Editing a minibinder against an Empedobacter cytoplasmic protein

The target is a cytoplasmic protein from Empedobacter: MKYTIDFLKQAHRESIFNKSKILNTNGCACFCCEEIFSTAEIKEYFEEIEGKDETAVCPKCGIDSIIDDSFPINDPIFLTEMSKYWFE

Starting minibinder: NIKKEYKARMRIILRQMRSKKIKKLFRKLLQAYNENDEEFKEAYEELLESDDVKKYLDEDDYEEYKDASNESPENMMEAAIELLELLIKKIQ

Folding the sequences together gives this model.
């Protein structure tokens, strides 16, 4: 593995309560469908906890697995390792 | 609002699902819940009849969830949440 498990866990934590961060960044990726796209393509956020920031929904596959471009989303190994660690 | 609460519950629980195929089935169900009751019933039946789901159900569980498809959208959603929790336990 190129990335540590701690780093993959850090990235995963940033996939929730992320609306404010997404609105202030230009690029993102979904680690479920492994697609990379502009944050402008995100059309749905949902509220998990009243008064907390909302969580972005992938416009391609509908899963709440969006990570912004402060992570190495353009490295295909990163998205592959995220997908393999968090999914079967 | 009841619908909002059900949707939030399912999304939080669905985060624990490790199967991409099953996640997509439940996401489709969740999307149909926003649209109308007919689409929701169709998505529920599609989910239940999927081999990816049925392989984890014994005959009694399958019949119980199948019977729920004839109930109110709220009862179907409750059944769907219970089914998701069962699948998470079996896949973990």
């Amino acid at each position: 593995m190129k990335y540590t498990i701690d780093f993959l866990k850090q990235a995963h934590r940033e996939s929730i309560f992320n609306k404010s961060k997404i609105l202030n960044t230009n690029g993102c990726a979904c680690f479920c469908c492994e697609e990379i796209f502009s944050t402008a393509e995100i059309k749905e956020y949902f509220e998990e906890i009243e008064g907390k920031d909302e969580t972005a929904v992938c416009p391609k596959c509908g899963i709440d697995s969006i990570i912004d471009d402060s992570f190495p989303i353009n490295d295909p190994i990163f998205l592959t390792e995220m997908s393999k660690y968090w999914f079967e | 609002n009841i619908k909002k609460e059900y949707k939030a519950r399912m999304r939080i629980i669905l985060r624990q699902m490790r199967s991409k195929k099953i996640k997509k089935l439940f996401r489709k169900l969740l999307q149909a819940y926003n649209e109308n009751d007919e689409e929701f019933k169709e998505a529920y039946e599609e989910l239940l009849e999927s081999d990816d789901v049925k392989k984890y159900l014994d005959e009694d569980d399958y019949e119980e969830y199948k019977d729920a498809s004839n109930e109110s959208p709220e009862n179907m959603m409750e059944a769907a949440i219970e089914l998701l929790e069962l699948l998470i336990k079996k896949i973990q």

All structures and outcomes here are computed predictions about the interface, not measurements.

Problem 1. The binder's Lys23 rests on target Ile63 and Phe87. Its Arg27 forms a salt bridge with target Glu44, hydrogen-bonds to the Gly62 backbone and touches Gly62 and Ile63. Do Lys23Phe and Arg27Tyr improve predicted recognition?

Solution. No, predicted recognition worsens greatly, and both edits are dropped. No reliable binding arrangement emerges. Trading two flexible, positive side chains for rings may spoil both fit and charge pairing.

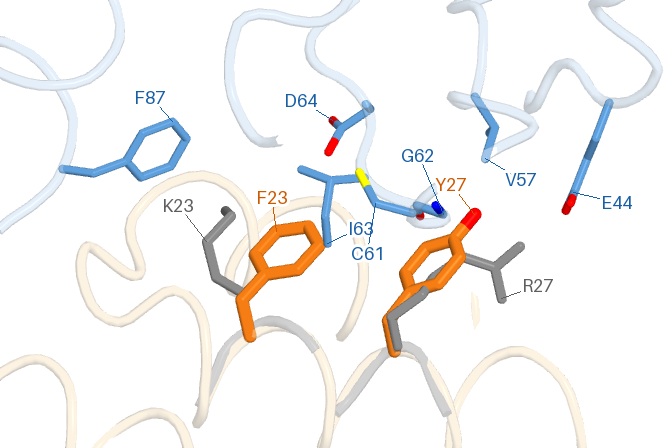
Arg27Tyr and Lys23Phe are overlaid on the earlier pose, with old side chains gray, new ones orange and target residues, including Glu44, Ile63 and Phe87, blue. Only one of the repeated predictions is pictured each time, with dashes for its possible hydrogen bonds; the description keeps to bonds found in a majority of the models.

Problem 2. Binder Ile12 touches target Glu48, while binder Arg18 touches target Phe87 and Glu88 and hydrogen-bonds to the backbones of Tyr85, Trp86 and Glu88. Would you expect Ile12Tyr and Arg18Phe, together with Arg27Trp, to hold the target more firmly?

Solution. No, the predicted hold is far looser, so the starting design stays. Again the binder cannot be placed with confidence. Both trials put a ring at position 27, which suggests crowding, although neither isolates it.

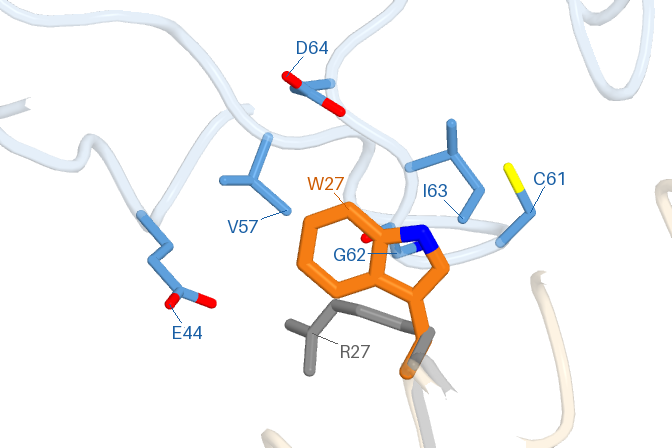
Arg27Trp is overlaid on the earlier pose near target Glu44, Gly62 and Ile63.

Problem 3. This trial combines Ala8Arg, Arg27Gln and Asn34Asp. Binder Ala8 grazes target Glu47, and binder Asn34 has no lasting contact. Is the variant predicted to bind more strongly or more weakly?

Solution. Much more strongly, by prediction, and it becomes the best design so far. Arg8 lies against target Glu48 and hydrogen-bonds to its backbone. Gln27 gives up the salt bridge and rests on target Cys61 and Gly62. The added hydrogen bond and the smaller residue at 27 may both help.

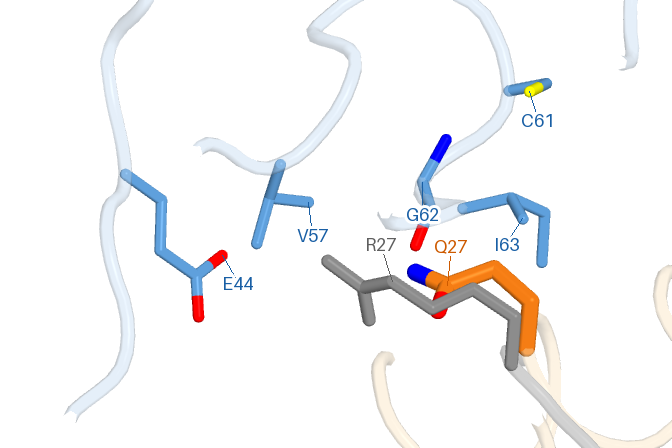
Arg27Gln appears beside target Glu44, Cys61 and Gly62.

Problem 4. Arg15, in the binder's first helix, touches target Ile16 and forms salt bridges with Glu48 and Asp64. Does Arg15Gly improve modelled recognition?

Solution. No, modelled recognition falls sharply, and Arg15 stays. Glycine makes no stable contact. The likely cost is the two salt bridges, and glycine may also loosen the helix.

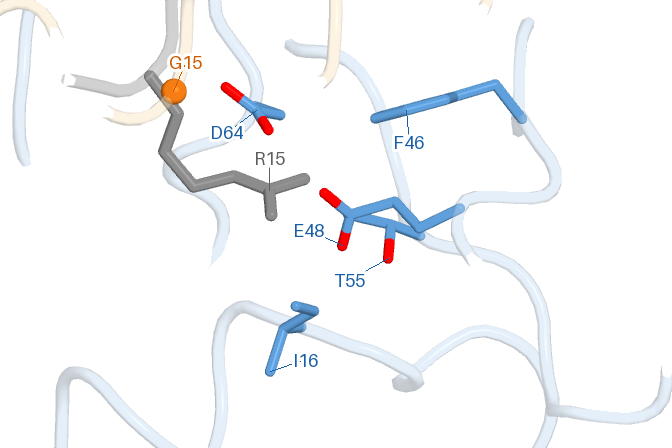
Arg15Gly is shown with target Ile16, Glu48 and Asp64.

Problem 5. Gln27, in the binder's second helix, rests on target Cys61 and Gly62. Do you expect Gln27Gly to leave the target more firmly bound?

Solution. Yes, firmer binding is predicted, and the edit is kept. Gly27 only brushes target Cys61, Gly62 and Ile63, but binder Leu14 now reaches target Ile63, and binder Lys24 reaches target Cys32 and Cys33. Binder Arg15 loses target Ile16, and binder Arg18 loses a salt bridge to target Glu88. Removing the side chain probably lets the helices settle closer to this target loop.

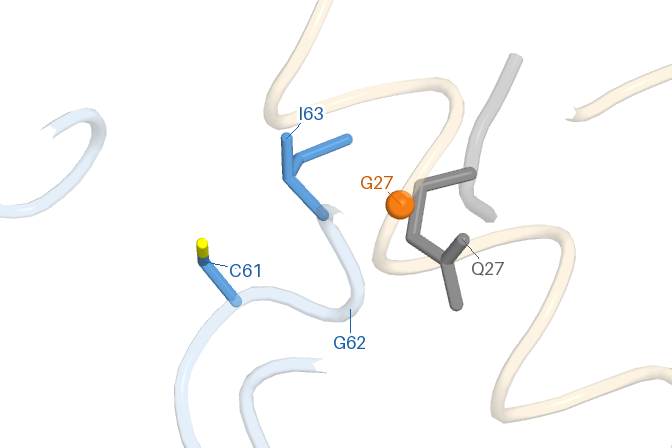
Gln27Gly faces target Cys61, Gly62 and Ile63.

Problem 6. Binder Arg18 still bonds to the target backbone at Tyr85, Trp86 and Glu88. Binder Gln31 hydrogen-bonds to the backbone of target Pro59 and touches Gly62. Do Arg18Lys and Gln31Leu make a stronger or weaker predicted binder?

Solution. The prediction is stronger, and both edits carry forward. Lys18 retains only the contacts with target Glu88, while Leu31 covers target Cys61 and Gly62. Nonpolar packing may outweigh the lost hydrogen bonds, though neither edit is tested alone.

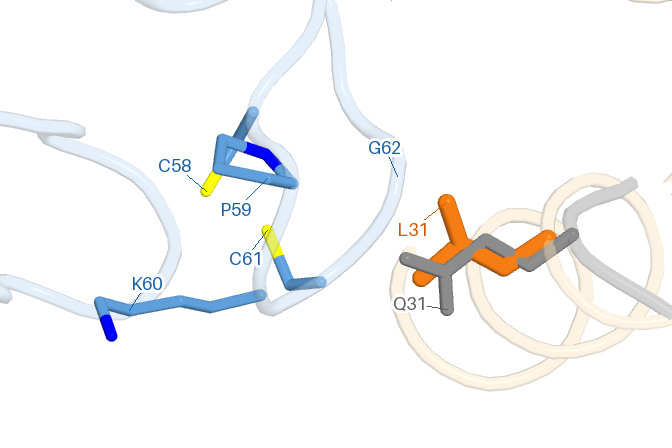
Gln31Leu lies near target Pro59, Cys61 and Gly62.

Problem 7. Binder Lys20 forms a salt bridge with target Glu34, touches Cys32 and Phe87, and hydrogen-bonds to Ser83 and the backbones of Cys32 and Glu88. Does Lys20Arg improve computed recognition?

Solution. No, computed recognition is essentially unaffected, and Lys20 stays. Arginine preserves everything except the bond to target Ser83, suggesting that either positive side chain suits this site.

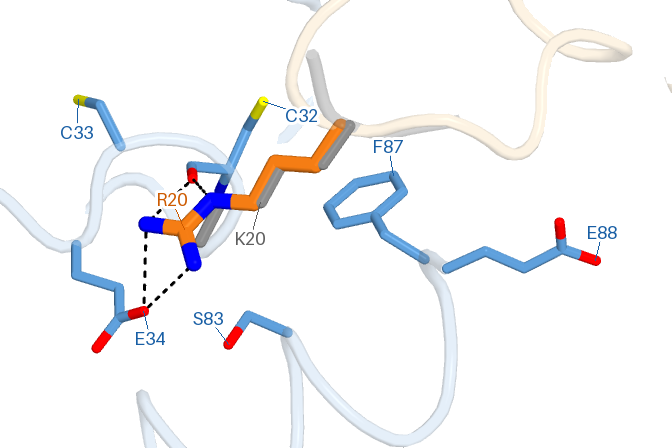
Lys20Arg sits among target Cys32, Glu34, Ser83 and Phe87.

Problem 8. Binder Lys18 meets target Glu88, binder Lys20 pairs with target Glu34, and binder Leu31 covers target Cys61 and Gly62. Would you expect a firmer hold from Lys18Leu, Lys20Gln and Leu31Arg?

Solution. No, the modelled hold is much less firm, and the edits are discarded. Leu18 preserves the contacts at its position. Gln20 still bonds to target Cys32 and Ser83, but its losses include the salt bridge. Arg31 exchanges target Cys61 for a bond to the Lys60 backbone. Lost charge pairing and poorer packing could each contribute.

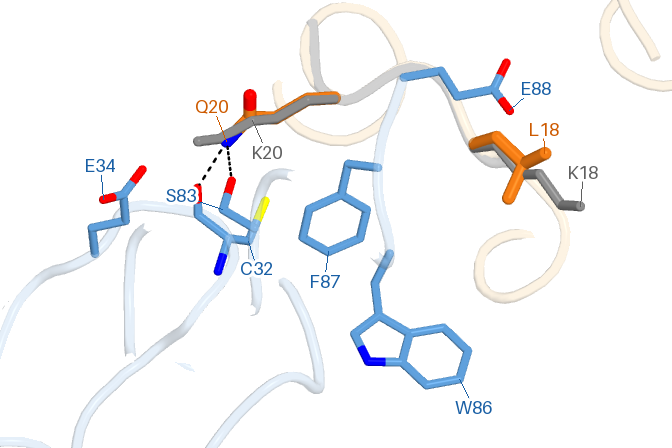
Lys20Gln and Lys18Leu appear with target Glu34, Phe87 and Glu88.

Problem 9. Ser19, in the loop between the binder's first two helices, just grazes target Glu88. Is Ser19Lys predicted to bind more strongly or more weakly than the best design so far?

Solution. Neither: predicted binding is about on par, so Ser19 remains. Lys19 gains a salt bridge with target Glu88, but a pairing at the chain's end may be too exposed to water to add much.

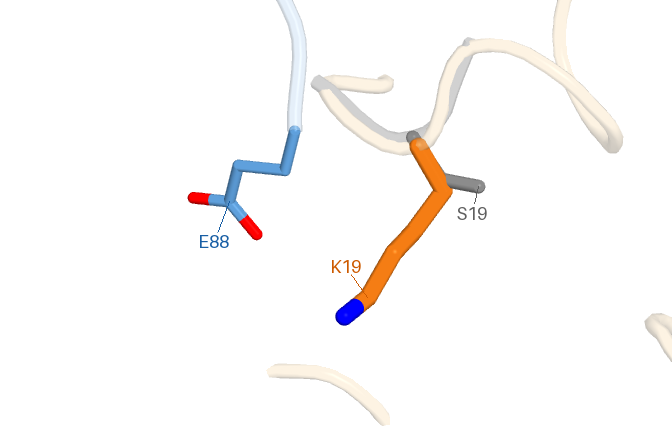
Ser19Lys is drawn beside target Glu88.

Problem 10. Lys20Arg returns at the site facing target Glu34, now with Tyr56Arg in the binder's fourth helix, where tyrosine has no regular target partner. Does predicted recognition improve?

Solution. No, predicted recognition hardly moves, and neither edit is kept. Arg20 again preserves the salt bridge and loses target Ser83. Arg56 makes no lasting contact, which probably explains its lack of effect.

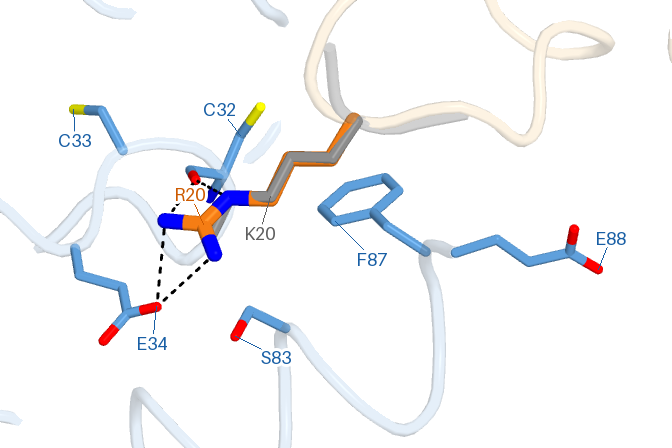
Lys20Arg is shown near target Cys32, Glu34 and Ser83.

Problem 11. Binder Asn36, Phe40 and Tyr56 all lack stable contact with the target. Do you expect Asn36Ser, Phe40Ala and Tyr56Arg to tighten binding?

Solution. No, the computed hold is about as firm as before, and the edits are set aside. The replacements do not engage the target either, so the interface presumably changes little.

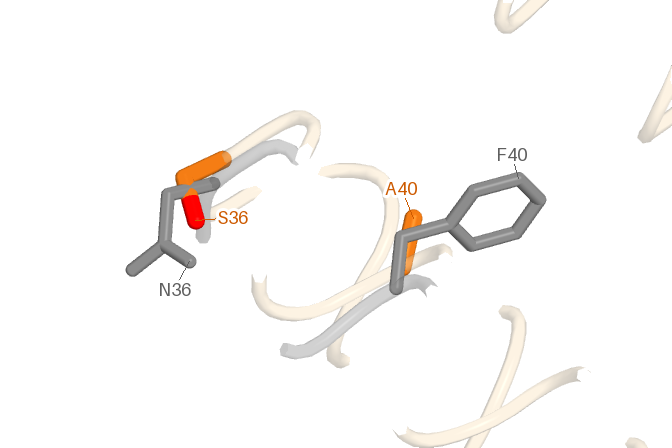
Asn36Ser and Phe40Ala appear with no target residue close enough to draw.

Problem 12. Binder Lys24 lies against target Cys32 and Cys33. Is Lys24Leu a stronger or weaker modelled binder?

Solution. Neither: modelled strength is comparable, and Lys24 stays. Leu24 touches target Cys32 and Cys61. Leucine may simply replace the packing supplied by lysine's hydrocarbon stem.

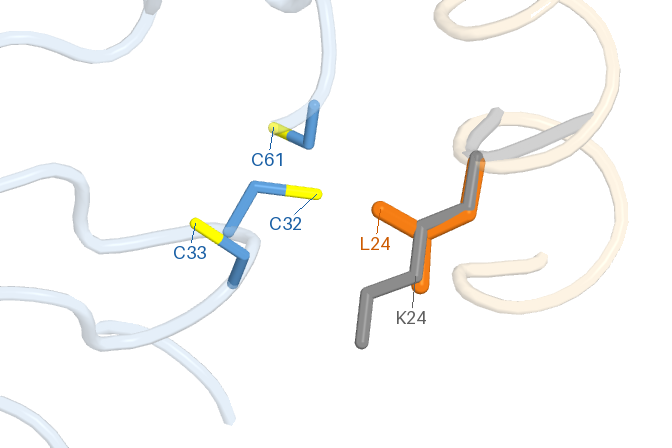
Lys24Leu faces target Cys32, Cys33 and Cys61.

Problem 13. This trial joins Lys24Leu with Ile12Val and Asp37Pro. Binder Ile12 rests on target Glu48, and binder Asp37 has no lasting partner. Does computed recognition improve?

Solution. No, computed recognition stays about level, and none is adopted. Val12 still meets target Glu48, Leu24 again meets target Cys32 and Cys61, and Pro37 remains unengaged. The smaller valine appears sufficient at position 12.

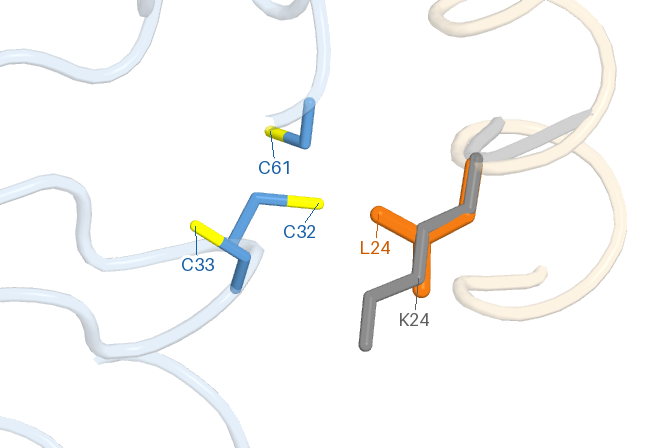
Lys24Leu is drawn in this variant with target Cys32, Cys33 and Cys61.

Problem 14. Binder Gly27 lightly brushes target Cys61, Gly62 and Ile63. Would you expect Gly27Lys to grip more firmly than the best design so far?

Solution. No, the predicted grip is far weaker, and Gly27 stays. Lys27 presses on target Cys61 and Gly62, and binder Lys18 gains target Phe87. However, binder Lys7 loses its salt bridge to target Glu44, Lys18 its backbone bond to target Glu88, and Lys24 its contact with target Cys32. A long side chain here probably wedges the partners apart.

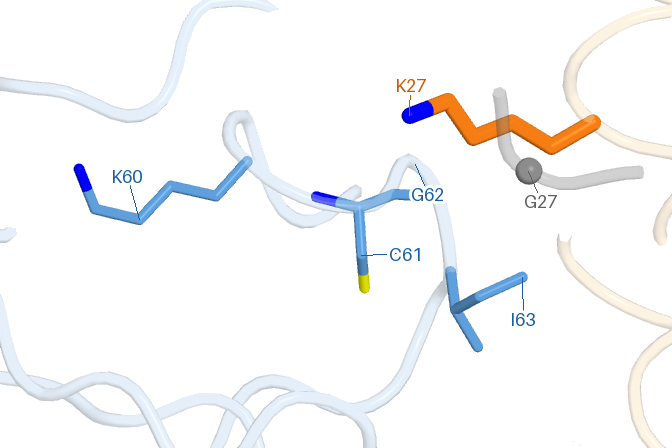
Gly27Lys appears beside target Cys61, Gly62 and Ile63.

Problem 15. Binder Arg11 pairs with target Glu44, rests on Phe46 and Val57, and bonds to the Gly62 backbone. Binder Lys20 pairs with target Glu34. Do Arg11Tyr and Lys20Tyr strengthen or weaken predicted binding?

Solution. Predicted binding is much weaker, and both are rejected. Tyr11 keeps all but the salt bridge, whereas Tyr20 retains only target Phe87. Binder Arg15 gains packing, but binder Leu14, Lys18 and Lys24 lose contacts. Aromatic packing apparently cannot replace the two charge pairs.

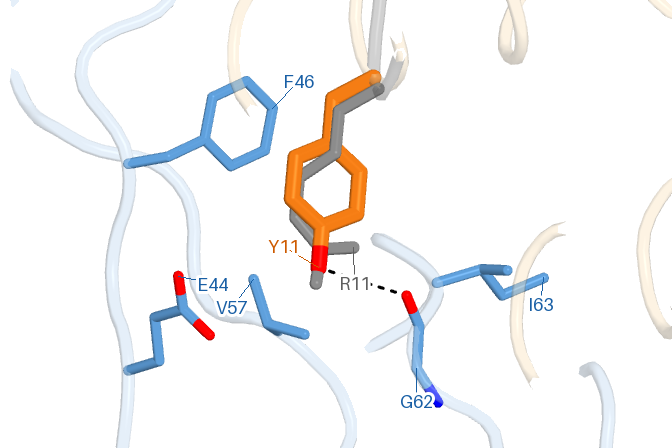
Arg11Tyr sits near target Glu44, Phe46 and Val57.

Problem 16. In the binder's second helix, Lys23 touches target Ile63 and Phe87, Lys24 touches target Cys32 and Cys33, and Leu30 grazes target Gly62. Do Lys23Glu, Lys24Arg and Leu30Glu improve modelled recognition?

Solution. No, modelled recognition worsens greatly, and none carries forward. Arg24 keeps both cysteine contacts, but Glu23 loses target Ile63, and Glu30 sits near target Glu44. Binder Arg11, Leu14 and Lys18 also lose contacts. Repulsion between the added glutamates and the acidic target is a plausible cause.

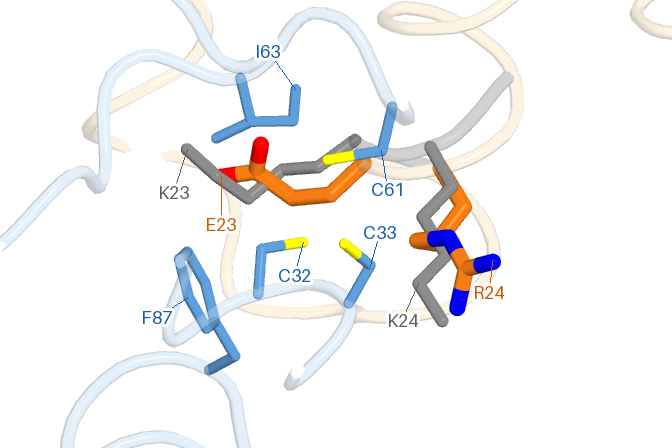
Lys24Arg and Lys23Glu are shown with target Cys32, Cys33, Ile63 and Phe87.

Problem 17. Binder Arg8 bonds to the backbone of target Glu48, binder Arg15 pairs with target Glu48 and Asp64, and binder Lys24 meets target Cys32 and Cys33. Do you expect firmer binding from Arg8His, Arg15Met and Lys24Glu?

Solution. No, computed binding is far less firm, so the edits are dropped. His8 touches target Phe46 and bonds to the Glu47 backbone, Met15 rests on target Phe46 and Glu48, and Glu24 keeps only target Cys32. As with Arg15Gly, the missing salt bridges probably matter, although the other edits may add to the loss.

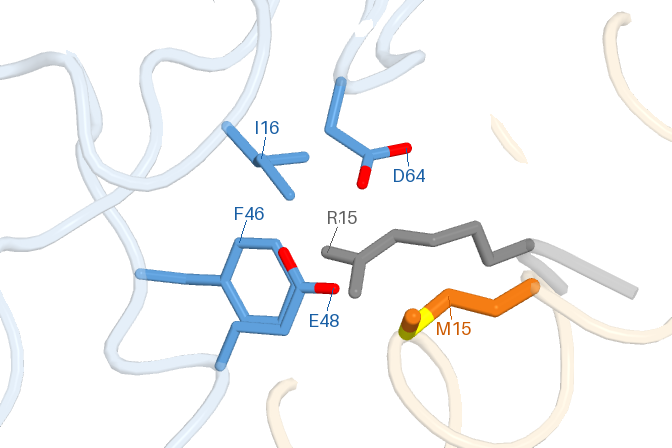
Arg15Met appears with target Phe46, Glu48 and Asp64.

Problem 18. Binder Arg11, Lys18 and Lys20 engage target Glu44, Glu88 and Glu34, respectively. Do Arg11Pro, Lys18Gly and Lys20Phe give a stronger or weaker predicted binder?

Solution. The prediction is far weaker, and the variant is discarded. Its placement is too uncertain for contacts to explain why. Removing two salt-bridging side chains and putting proline inside a helix are both likely liabilities.

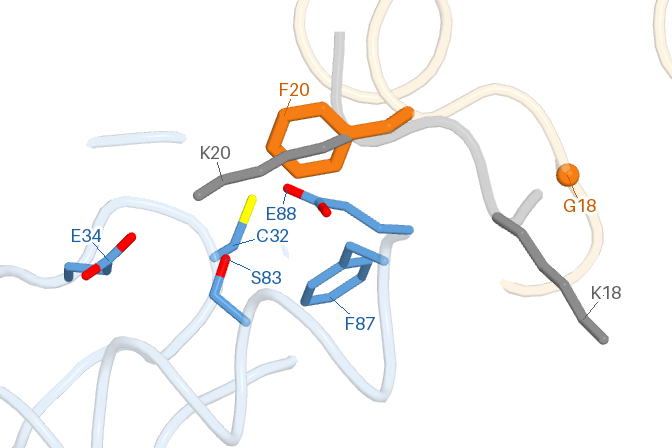
Lys20Phe and Lys18Gly are drawn with target Glu34, Phe87 and Glu88.

Problem 19. Asp52, in the binder's fourth helix, has no persistent target contact. Does Asp52Ser improve predicted recognition?

Solution. No, predicted recognition is about the same, and Asp52 stays. Serine also finds no partner, consistent with a position outside the interface.

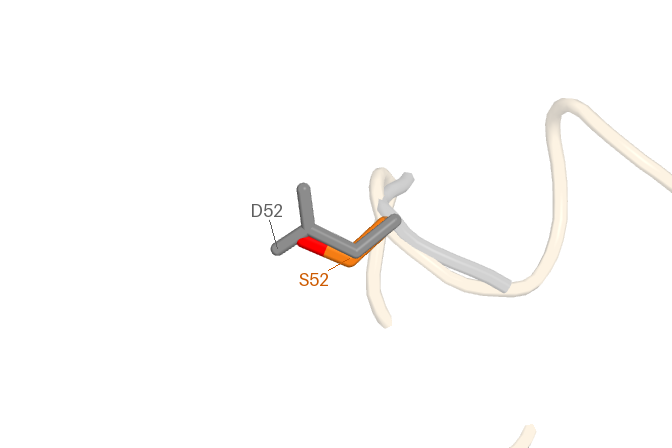
Asp52Ser is shown with no target residue near enough to draw.

The best design overall comes from trial 6 and is predicted to bind far better than the start. It carries Ala8Arg, Arg18Lys, Arg27Gly, Gln31Leu and Asn34Asp.

Final sequence: NIKKEYKRRMRIILRQMKSKKIKKLFGKLLLAYDENDEEFKEAYEELLESDDVKKYLDEDDYEEYKDASNESPENMMEAAIELLELLIKKIQ

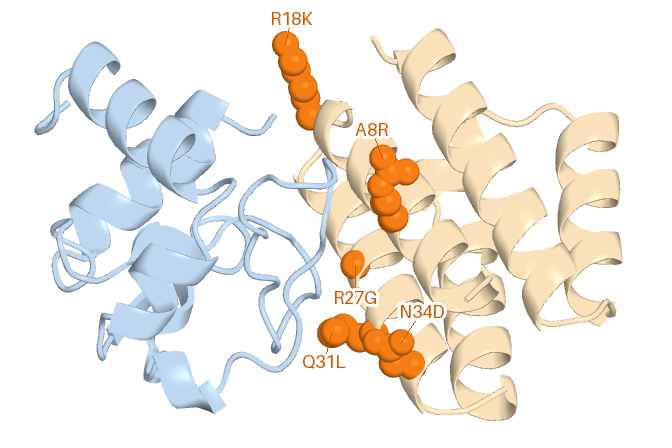
The final complex shows the target in pale blue and the binder in pale orange, with side chains that differ from the start as orange spheres.

The predictions favor a binder that meets this target's acidic residues with long, positive side chains. On the first helix, Lys7 and Arg11 pair with target Glu44, Arg15 pairs with target Glu48 and Asp64, and Arg8 bonds to the target backbone at Glu48. On the second, lysine or arginine at position 20 pairs with target Glu34.

They also favor a close fit against the target loop from Cys61 to Ile63, with glycine at binder position 27 and packing from binder Leu14, Lys23 and Leu31 around it. Binder Lys18 holds target Glu88 through a backbone bond. Position 24 accepts lysine or leucine, position 12 accepts isoleucine or valine, and edits away from the interface change little.

The predictions argue most directly against bulk at binder position 27 and against losing Arg15. Combined edits further suggest avoiding uncharged residues at 11 and 20, proline in the first helix, and acidic side chains at 23, 24 and 30.